# Editing a minibinder against an aminoglycoside phosphotransferase domain protein

The target is an aminoglycoside phosphotransferase domain-containing protein from Planctomycetaceae.

Target sequence: MSPFADIACEVFKFLETEYGFSVEKCTESNGSSHVLYKNTDNGVAVKITYEFSSAFVFIFVYRLVHGELRENSQPISDDSEIFCIDFNDVIPANHKMKPAYECQEDSLFFDEQNGLRNYVSEFSARLKRFGGPVLRGDFTEFAQAEKIIRQRARKLRE

Starting minibinder: VVKKMKKLIKEIAKELAILAKAVKEYKGKKEIKKKLKRKYRFLKRQYKRILIGMKFVPNLNPHQKDHLLGRIEYLLKQLKKFGKKIKKAEEQ

Computed backbone of the complex, before any changes:
Amino acid sequence: MSPFADIACEVFKFLETEYGFSVEKCTESNGSSHVLYKNTDNGVAVKITYEFSSAFVFIFVYRLVHGELRENSQPISDDSEIFCIDFNDVIPANHKMKPAYECQEDSLFFDEQNGLRNYVSEFSARLKRFGGPVLRGDFTEFAQAEKIIRQRARKLRE
Amino acid sequence: VVKKMKKLIKEIAKELAILAKAVKEYKGKKEIKKKLKRKYRFLKRQYKRILIGMKFVPNLNPHQKDHLLGRIEYLLKQLKKFGKKIKKAEEQ
């Protein structure tokens, strides 16, 4: 089990205790560490991802299809069905997480002992504060996120 | 987007080489030179992390690619800003 997985399981424990999620899988692959939480009753999964090289944390939220996790197509076209969003896309603008690379060298992210924990904890706080509807299976916010996702896909193709 | 990333990374490498020389040749106060060296090392570490990330680009989803591109663009901006800071410090 990676240090990230230990931190994530501690920091995101409210998903289990308050919303009934279970940790389904912890994986290491392709320069990333992942912790997958699943709640079949609510039809939702949450994947917490740490990109080692980019020092990014992502909260990916999935609406399940017949209890199963589906990834978005690659490439994403205007006709693609969207199963997965980046939670940061639906956080209010004044509360969005700042990318770690925009932090100054004196930020808590670069603290040698606790930097990763500090950063992951900020994402947990945002999910706890703004994620209630989606964590209970209300996917209304996916429509807003779909527009952002399609715009990002178009930008990346150029 | 990978072509754009590679082009920006080449520009970053050029800027780092110029800045390494500028910091080494700085003749002002010892305390200022120490701060410039620390900043240079921080920026160089960010470059090294970006190089590692480039190895995984085929496996990154669009969200991850967008963040990596943003990181590359931001580092280049910070390098140019740092270059201006060194020149300003030399004028004192």

Nothing here was measured at the bench: all structures and effects on binding are computed predictions.

## Round 1: p.Phe56Trp

The first edit enlarged Phe56, in the binder's second helix, which rested against the target's loop residues Asn30 and Gly31. In our computational screen, p.Phe56Trp was predicted to leave binding essentially unchanged.

Tryptophan met the same residues, suggesting that this loop had little more to offer a larger ring. The starting design remained the template, meaning the best design so far and the basis for the next edit.

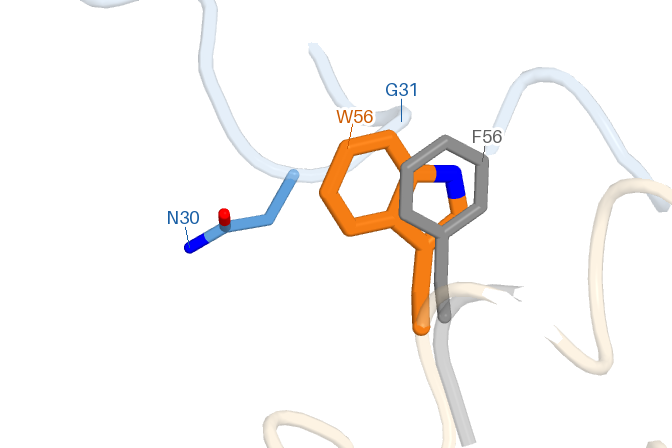
The p.Phe56Trp edit beside target Asn30 and Gly31, with the old side chain in gray, the new one in orange and target residues in blue. Only one of the repeated predictions is pictured each time, with dashes for its possible hydrogen bonds; the discussion ignores those that don't recur across predictions.

## Round 2: p.Leu60Phe

Leu60, in the loop between the binder's second and third helices, only grazed target Glu51 and Gln74. The binder with p.Leu60Phe was predicted to outbind the template.

Phenylalanine settled against Glu51, on a target strand. Its broad ring may have covered surface that leucine hardly reached in this setting. The edit was carried forward.

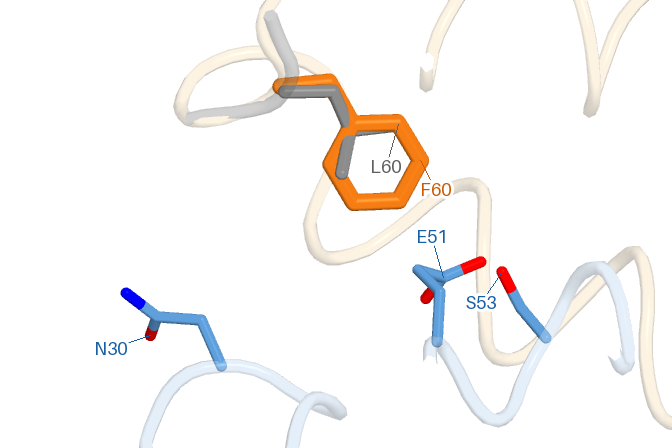
The p.Leu60Phe edit with target Asn30, Glu51 and Ser53.

## Round 3: p.Lys39Arg

Lys39, in the binder's second helix, formed a salt bridge with Glu105 in a target loop. For the p.Lys39Arg variant, predicted binding was on par with that of the template.

Arginine preserved the positive charge and the bridge, which probably made the exchange an even one. The template kept lysine.

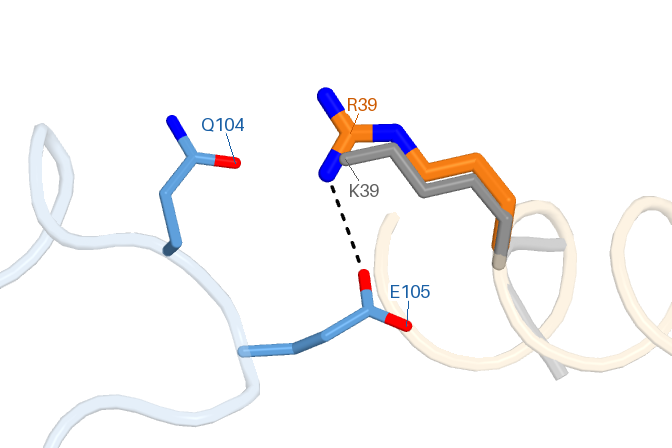
The p.Lys39Arg edit with target Gln104 and Glu105.

## Round 4: p.Phe56Met

This edit swapped the binder's ring beside target Asn30 and Gly31 for a flexible, nonpolar chain. The calculations predicted that p.Phe56Met would make little difference to binding.

Methionine stayed against Asn30 but lost Gly31. With tryptophan also tolerated, the position seemed to accept sizeable hydrophobic side chains of varied shape. Phe56 stayed.

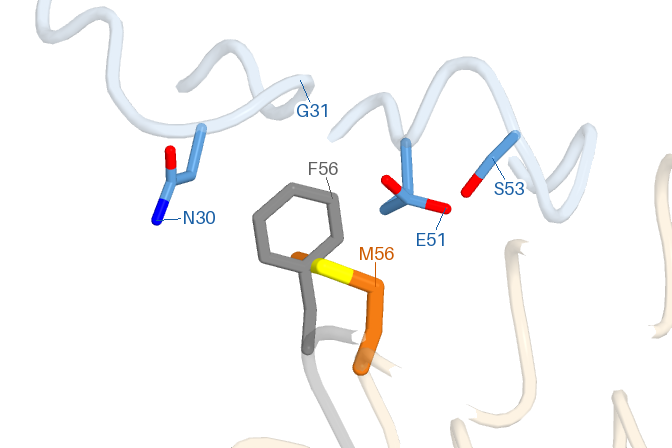
The p.Phe56Met edit with target Asn30, Gly31, Glu51 and Ser53.

## Round 5: p.Asn61Asp and p.Leu68Ile

The binder's loop residue Asn61 brushed target Phe60 and Gln74, while Leu68, in its third helix, brushed target Ser53. The binder with p.Asn61Asp and p.Leu68Ile was predicted to underperform the template.

Both replacements made the same faint contacts, so these did not explain the loss. A new negative charge may have been unwelcome, or beta-branched isoleucine may have suited the helix less well. The effects could not be separated, and both edits were dropped.

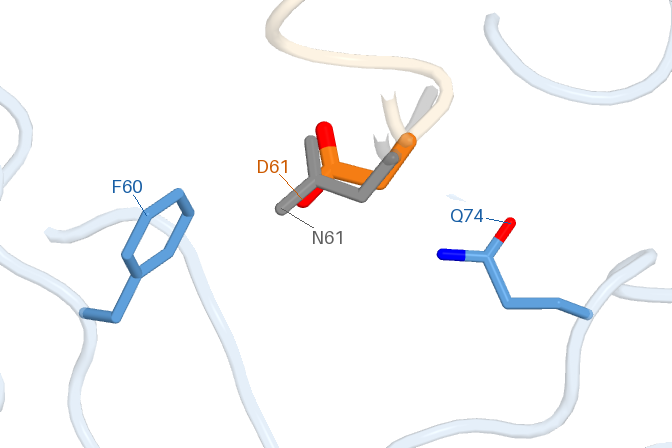
The p.Asn61Asp edit with target Phe60 and Gln74.

## Round 6: p.Ile52Asn

Ile52, in the binder's second helix, had no lasting contact with the target. With p.Ile52Asn, modelled binding was about level with the template's.

Asparagine only skimmed target Ser53. Even a switch from hydrophobic to polar chemistry hardly registered, presumably because the position contributed little to the interface. The edit was not kept.

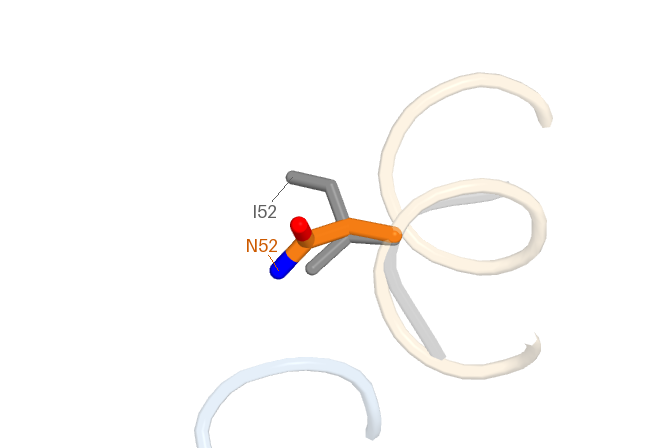
The p.Ile52Asn edit, with no target residue near enough to be drawn.

## Round 7: p.Gln64Asn

Gln64, in the binder's third helix, lay against the target's strand residues Glu51 and Phe58. In our screen, p.Gln64Asn was predicted to weaken binding.

Asparagine has the same amide on a shorter chain, and it reached Phe58 but not Glu51. Reach may have mattered, although the Glu51 contact had also vanished in rounds 3 and 4 without a penalty, so its loss was not a full explanation. Gln64 stayed.

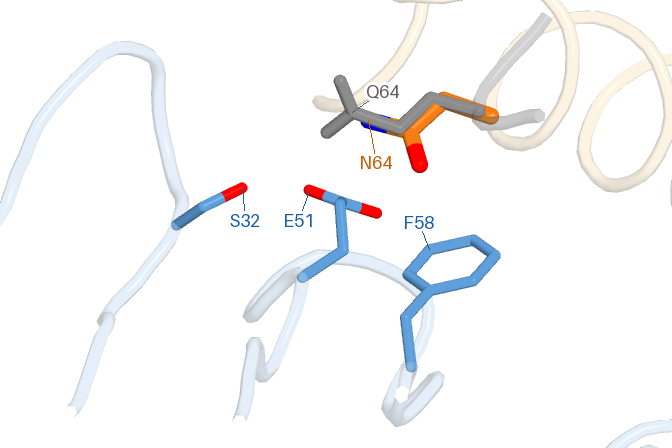
The p.Gln64Asn edit with target Ser32, Glu51 and Phe58.

## Round 8: p.Phe42Val, p.Phe60Leu and p.Asn61Arg

Phe42, in the binder's second helix, leaned on target Glu105 and Phe110. In the binder's loop, Phe60 met target Glu51, and Asn61 lightly touched target Phe60 and Gln74. The binder with p.Phe42Val, p.Phe60Leu and p.Asn61Arg was predicted to fall far short of the template.

It could not be placed reliably on the target, so its contacts could not be read. Valine may have removed useful aromatic packing, leucine reversed an earlier gain, and arginine added bulk and charge. No single edit could be blamed, and none was kept.

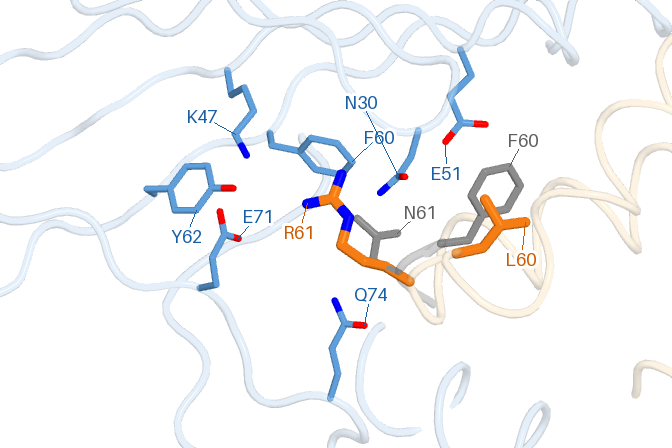
The p.Asn61Arg and p.Phe60Leu edits with target residues including Glu51, Phe60 and Gln74.

## Round 9: p.Lys39Gln

This edit removed the charge from binder Lys39, the salt-bridge partner of target Glu105. Predicted binding of the p.Lys39Gln variant was comparable to the template's.

Glutamine made no persistent target contact. Since lysine, arginine and glutamine fared alike, the bridge was probably worth little, as is common when water competes for exposed charges. The template was unchanged.

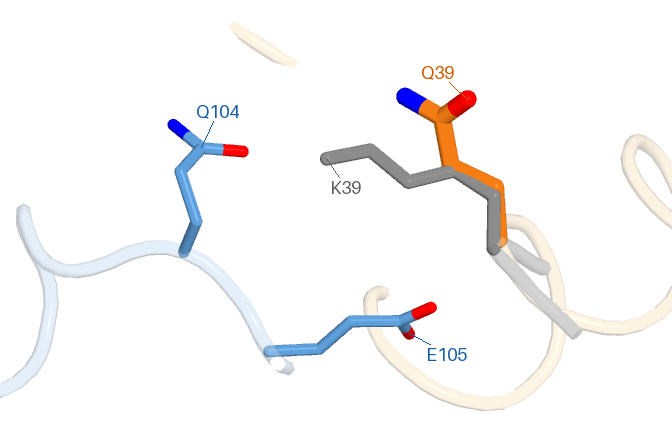
The p.Lys39Gln edit with target Gln104 and Glu105.

## Round 10: p.Lys39Arg and p.His63Phe

Binder Lys39 paired with target Glu105. His63, in the binder's third helix, sat against target Phe60, Asp86, Ile149 and Arg152, and hydrogen-bonded to that arginine. Together, p.Lys39Arg and p.His63Phe were predicted to strengthen binding.

Arg39 kept the salt bridge. Phe63 gave up the hydrogen bond but retained histidine's neighbors and also reached target Cys84 and Ile85. Because p.Lys39Arg alone had been neutral on this same template, the gain most likely came from phenylalanine filling a largely hydrophobic pocket between the target's strands and a helix. Both edits were carried forward.

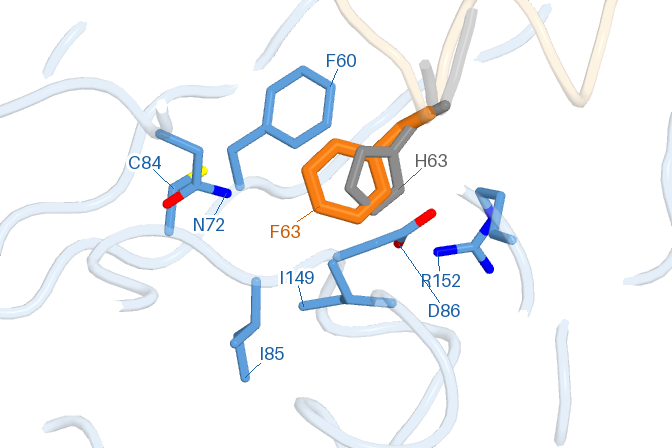
The p.His63Phe edit with target residues including Phe60, Cys84, Ile85, Asp86, Ile149 and Arg152.

## Round 11: p.Tyr74His

Tyr74, farther along the binder's third helix, rested on target Tyr101 and Glu102. The binder with p.Tyr74His was predicted to roughly match the template.

Histidine kept both contacts and added a hydrogen bond to the Tyr101 backbone. That bond may only have offset the smaller ring or the cost of shedding water. The template kept tyrosine.

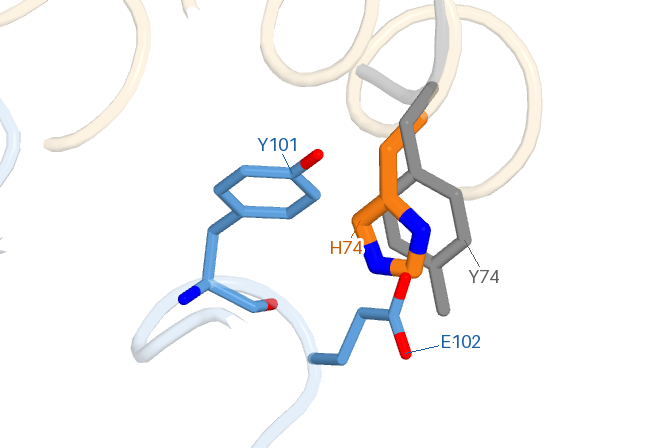
The p.Tyr74His edit with target Tyr101 and Glu102.

## Round 12: p.Phe63Leu

Binder Phe63 occupied the pocket formed by target Phe60, Cys84, Ile85, Asp86, Ile149 and Arg152. For the p.Phe63Leu variant, computed binding was weaker than the template's.

Leucine held on to most of the pocket but lost Arg152, and binder Asp66 lost its salt bridge to target Lys155. Hydrophobicity alone was apparently not enough: phenylalanine seemed to combine the nonpolar character that histidine lacked with the broad, flat face that leucine lacked. Phe63 stayed.

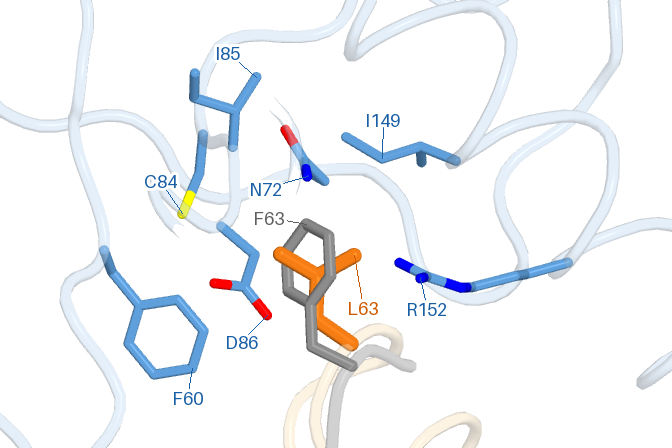
The p.Phe63Leu edit with target residues including Phe60, Cys84, Ile85, Asp86, Ile149 and Arg152.

## Round 13: p.Gln64Arg and p.Leu69Met

In the binder's third helix, Gln64 now lay against target Phe58, and Leu69 just reached target Lys155. In our screen, p.Gln64Arg with p.Leu69Met was predicted to weaken binding greatly.

Arg64 kept Phe58, formed a salt bridge with target Glu51, and hydrogen-bonded to Ser32 and the Asn30 backbone. Met69 found no stable partner. Meanwhile, binder Phe60 lost target Glu51, and binder Phe63 lost target Arg152. Accommodating arginine may have disturbed this packing, though methionine's role could not be excluded. Both edits were dropped.

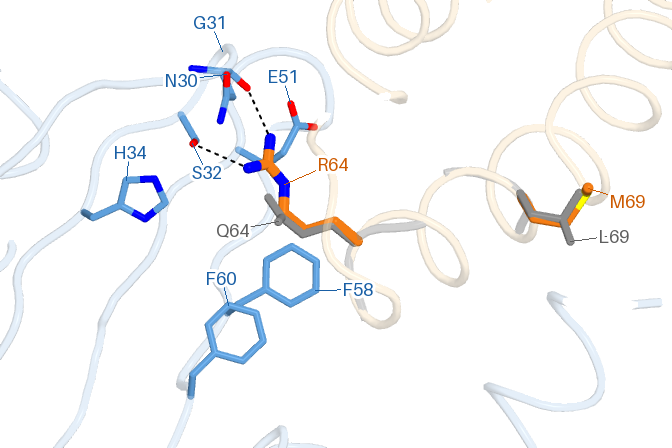
The p.Gln64Arg and p.Leu69Met edits with target residues including Asn30, Ser32, Glu51 and Phe58.

## Round 14: p.Pro62Val

Pro62, at the start of the binder's third helix, touched Gln74 in a target loop. The binder with p.Pro62Val was predicted to outbind the template.

Valine instead nestled against target Ile76, Arg152 and Ala153, and binder Asn61 drew up to target Phe60. The compact, branched side chain probably extended the hydrophobic patch around binder Phe63, and removing proline's constraint may have let the backbone adjust. The edit was carried forward.

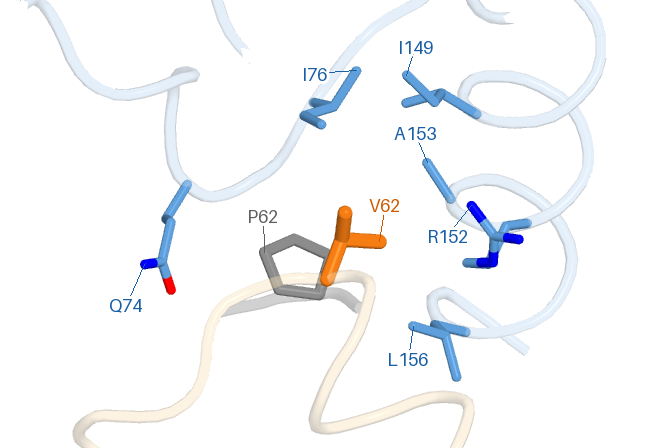
The p.Pro62Val edit with target residues including Gln74, Ile76, Arg152 and Ala153.

## Round 15: p.Arg38Ile, p.Phe63Leu and p.Tyr74Phe

Binder Arg38, in the second helix, formed a salt bridge with target Glu105. Binder Phe63 filled its pocket, and binder Tyr74 lay on target Tyr101 and Glu102. With p.Arg38Ile, p.Phe63Leu and p.Tyr74Phe, predicted binding was weaker than the template's.

Ile38 hardly reached Glu105, Phe74 kept tyrosine's contacts, and Leu63 lost target Cys84, Ile85 and Ile149. Leucine was the leading suspect given round 12, although the lost salt bridge may have contributed. None of the edits was kept.

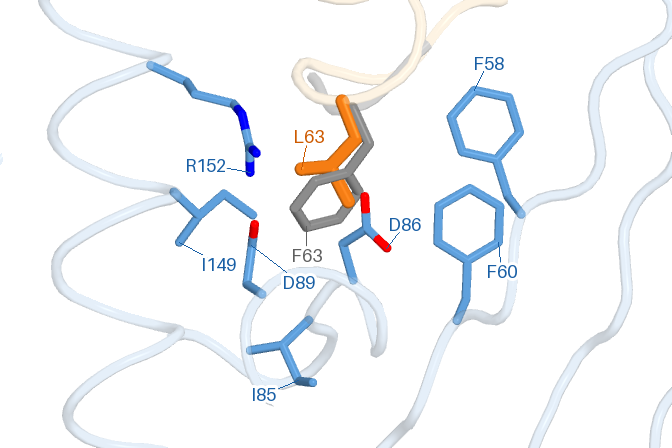
The p.Phe63Leu edit with target residues including Phe60, Ile85, Asp86, Ile149 and Arg152.

## Round 16: p.Val1Tyr, p.Val62Ile and p.Gln64Lys

The binder's N-terminal Val1 touched target Leu156 and shared a backbone hydrogen bond with it. Binder Val62 met target Ile76, Arg152 and Ala153, and binder Gln64 met target Phe58. The combination of p.Val1Tyr, p.Val62Ile and p.Gln64Lys was predicted to weaken binding.

Tyr1 kept the contact but lost the hydrogen bond, Ile62 additionally reached Leu156, and Lys64 added a hydrogen bond to target Ser32. Binder Asn61 lost target Phe60. The larger side chains may have crowded the interface, but no cause was isolated. The template stood.

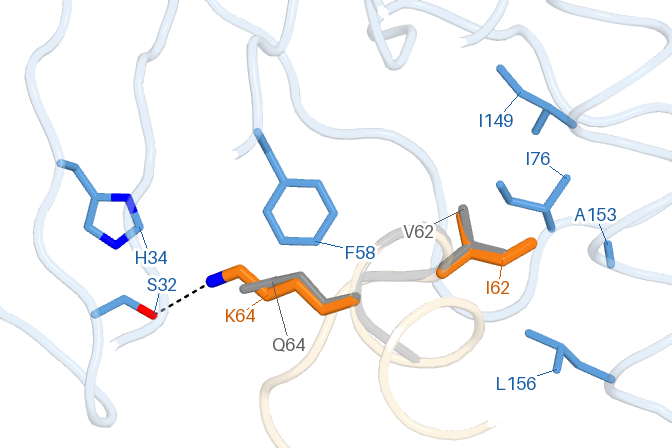
The p.Val62Ile and p.Gln64Lys edits with target residues including Ser32, Phe58, Ile76, Ala153 and Leu156.

## Round 17: p.Phe60Leu, p.Arg71Phe and p.Tyr74His

Binder Phe60 rested on target Glu51. Arg71, in the binder's third helix, hydrogen-bonded to target Ser53 and lay against Ser54 and Tyr101, while binder Tyr74 met target Tyr101 and Glu102. The binder with p.Phe60Leu, p.Arg71Phe and p.Tyr74His was predicted to outperform the template.

Leu60 made a backbone hydrogen bond to target Gln74. Phe71 gave up the Ser53 bonds but kept Ser54 and Tyr101, and His74 again bonded to the Tyr101 backbone. An aromatic ring may suit the surface of Tyr101 better than a charged arginine. Earlier templates had preferred phenylalanine at 60 and been indifferent to histidine at 74, which hinted at Phe71, but it was never tested alone. All three edits were kept.

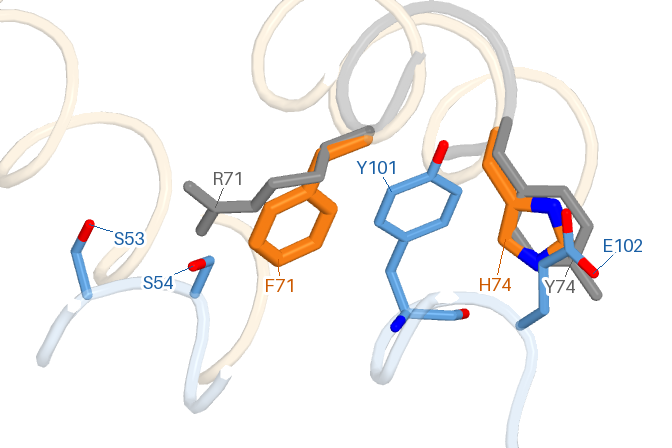
The p.Arg71Phe and p.Tyr74His edits with target Ser53, Ser54, Tyr101 and Glu102.

## What this target wants from a binder

The round 17 design was the best overall, with a confidently modelled interface and far stronger predicted binding than the start. It carried p.Lys39Arg, p.Pro62Val, p.His63Phe, p.Arg71Phe and p.Tyr74His, with position 60 back to leucine.

Final minibinder: VVKKMKKLIKEIAKELAILAKAVKEYKGKKEIKKKLKRRYRFLKRQYKRILIGMKFVPNLNVFQKDHLLGFIEHLLKQLKKFGKKIKKAEEQ

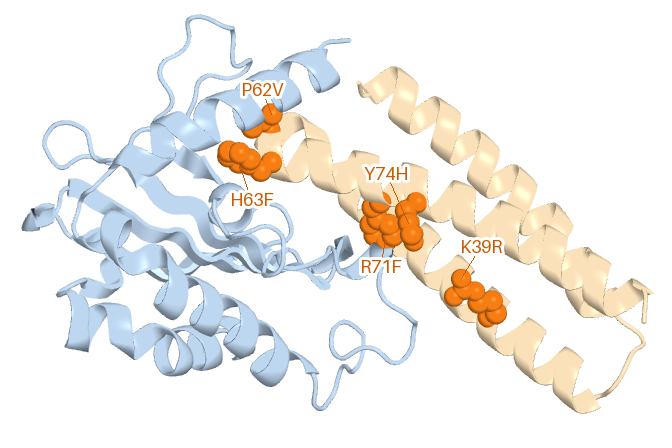
The final complex, with the target in pale blue, the binder in pale orange and side chains that differ from the start as orange spheres.

The predictions favored an interface anchored by the binder's third helix. The clearest preferences were phenylalanine at 63, in the pocket lined by target Phe60, Ile85, Ile149 and Arg152, and valine at 62, beside target Ile76 and Ala153. Glutamine was favored at 64, against target Phe58. Around target Tyr101, the predictions favored rings: tentatively phenylalanine at 71, and tyrosine or histidine at 74.

Binder Asp66, paired with target Arg152 and Lys155, and binder His67, against target Phe56 and Phe58, supported this core but were never edited. Binder positions 39, 52 and 56 tolerated the replacements tried, while the choice at 60 may depend on the surrounding edits.

The predictions argued against leucine at 63 and asparagine at 64. Charged residues at 61 or 64 and valine at 42 also warranted caution, though they appeared only alongside other edits. Overall, the models favored well-fitted nonpolar packing over simply adding hydrogen bonds or salt bridges.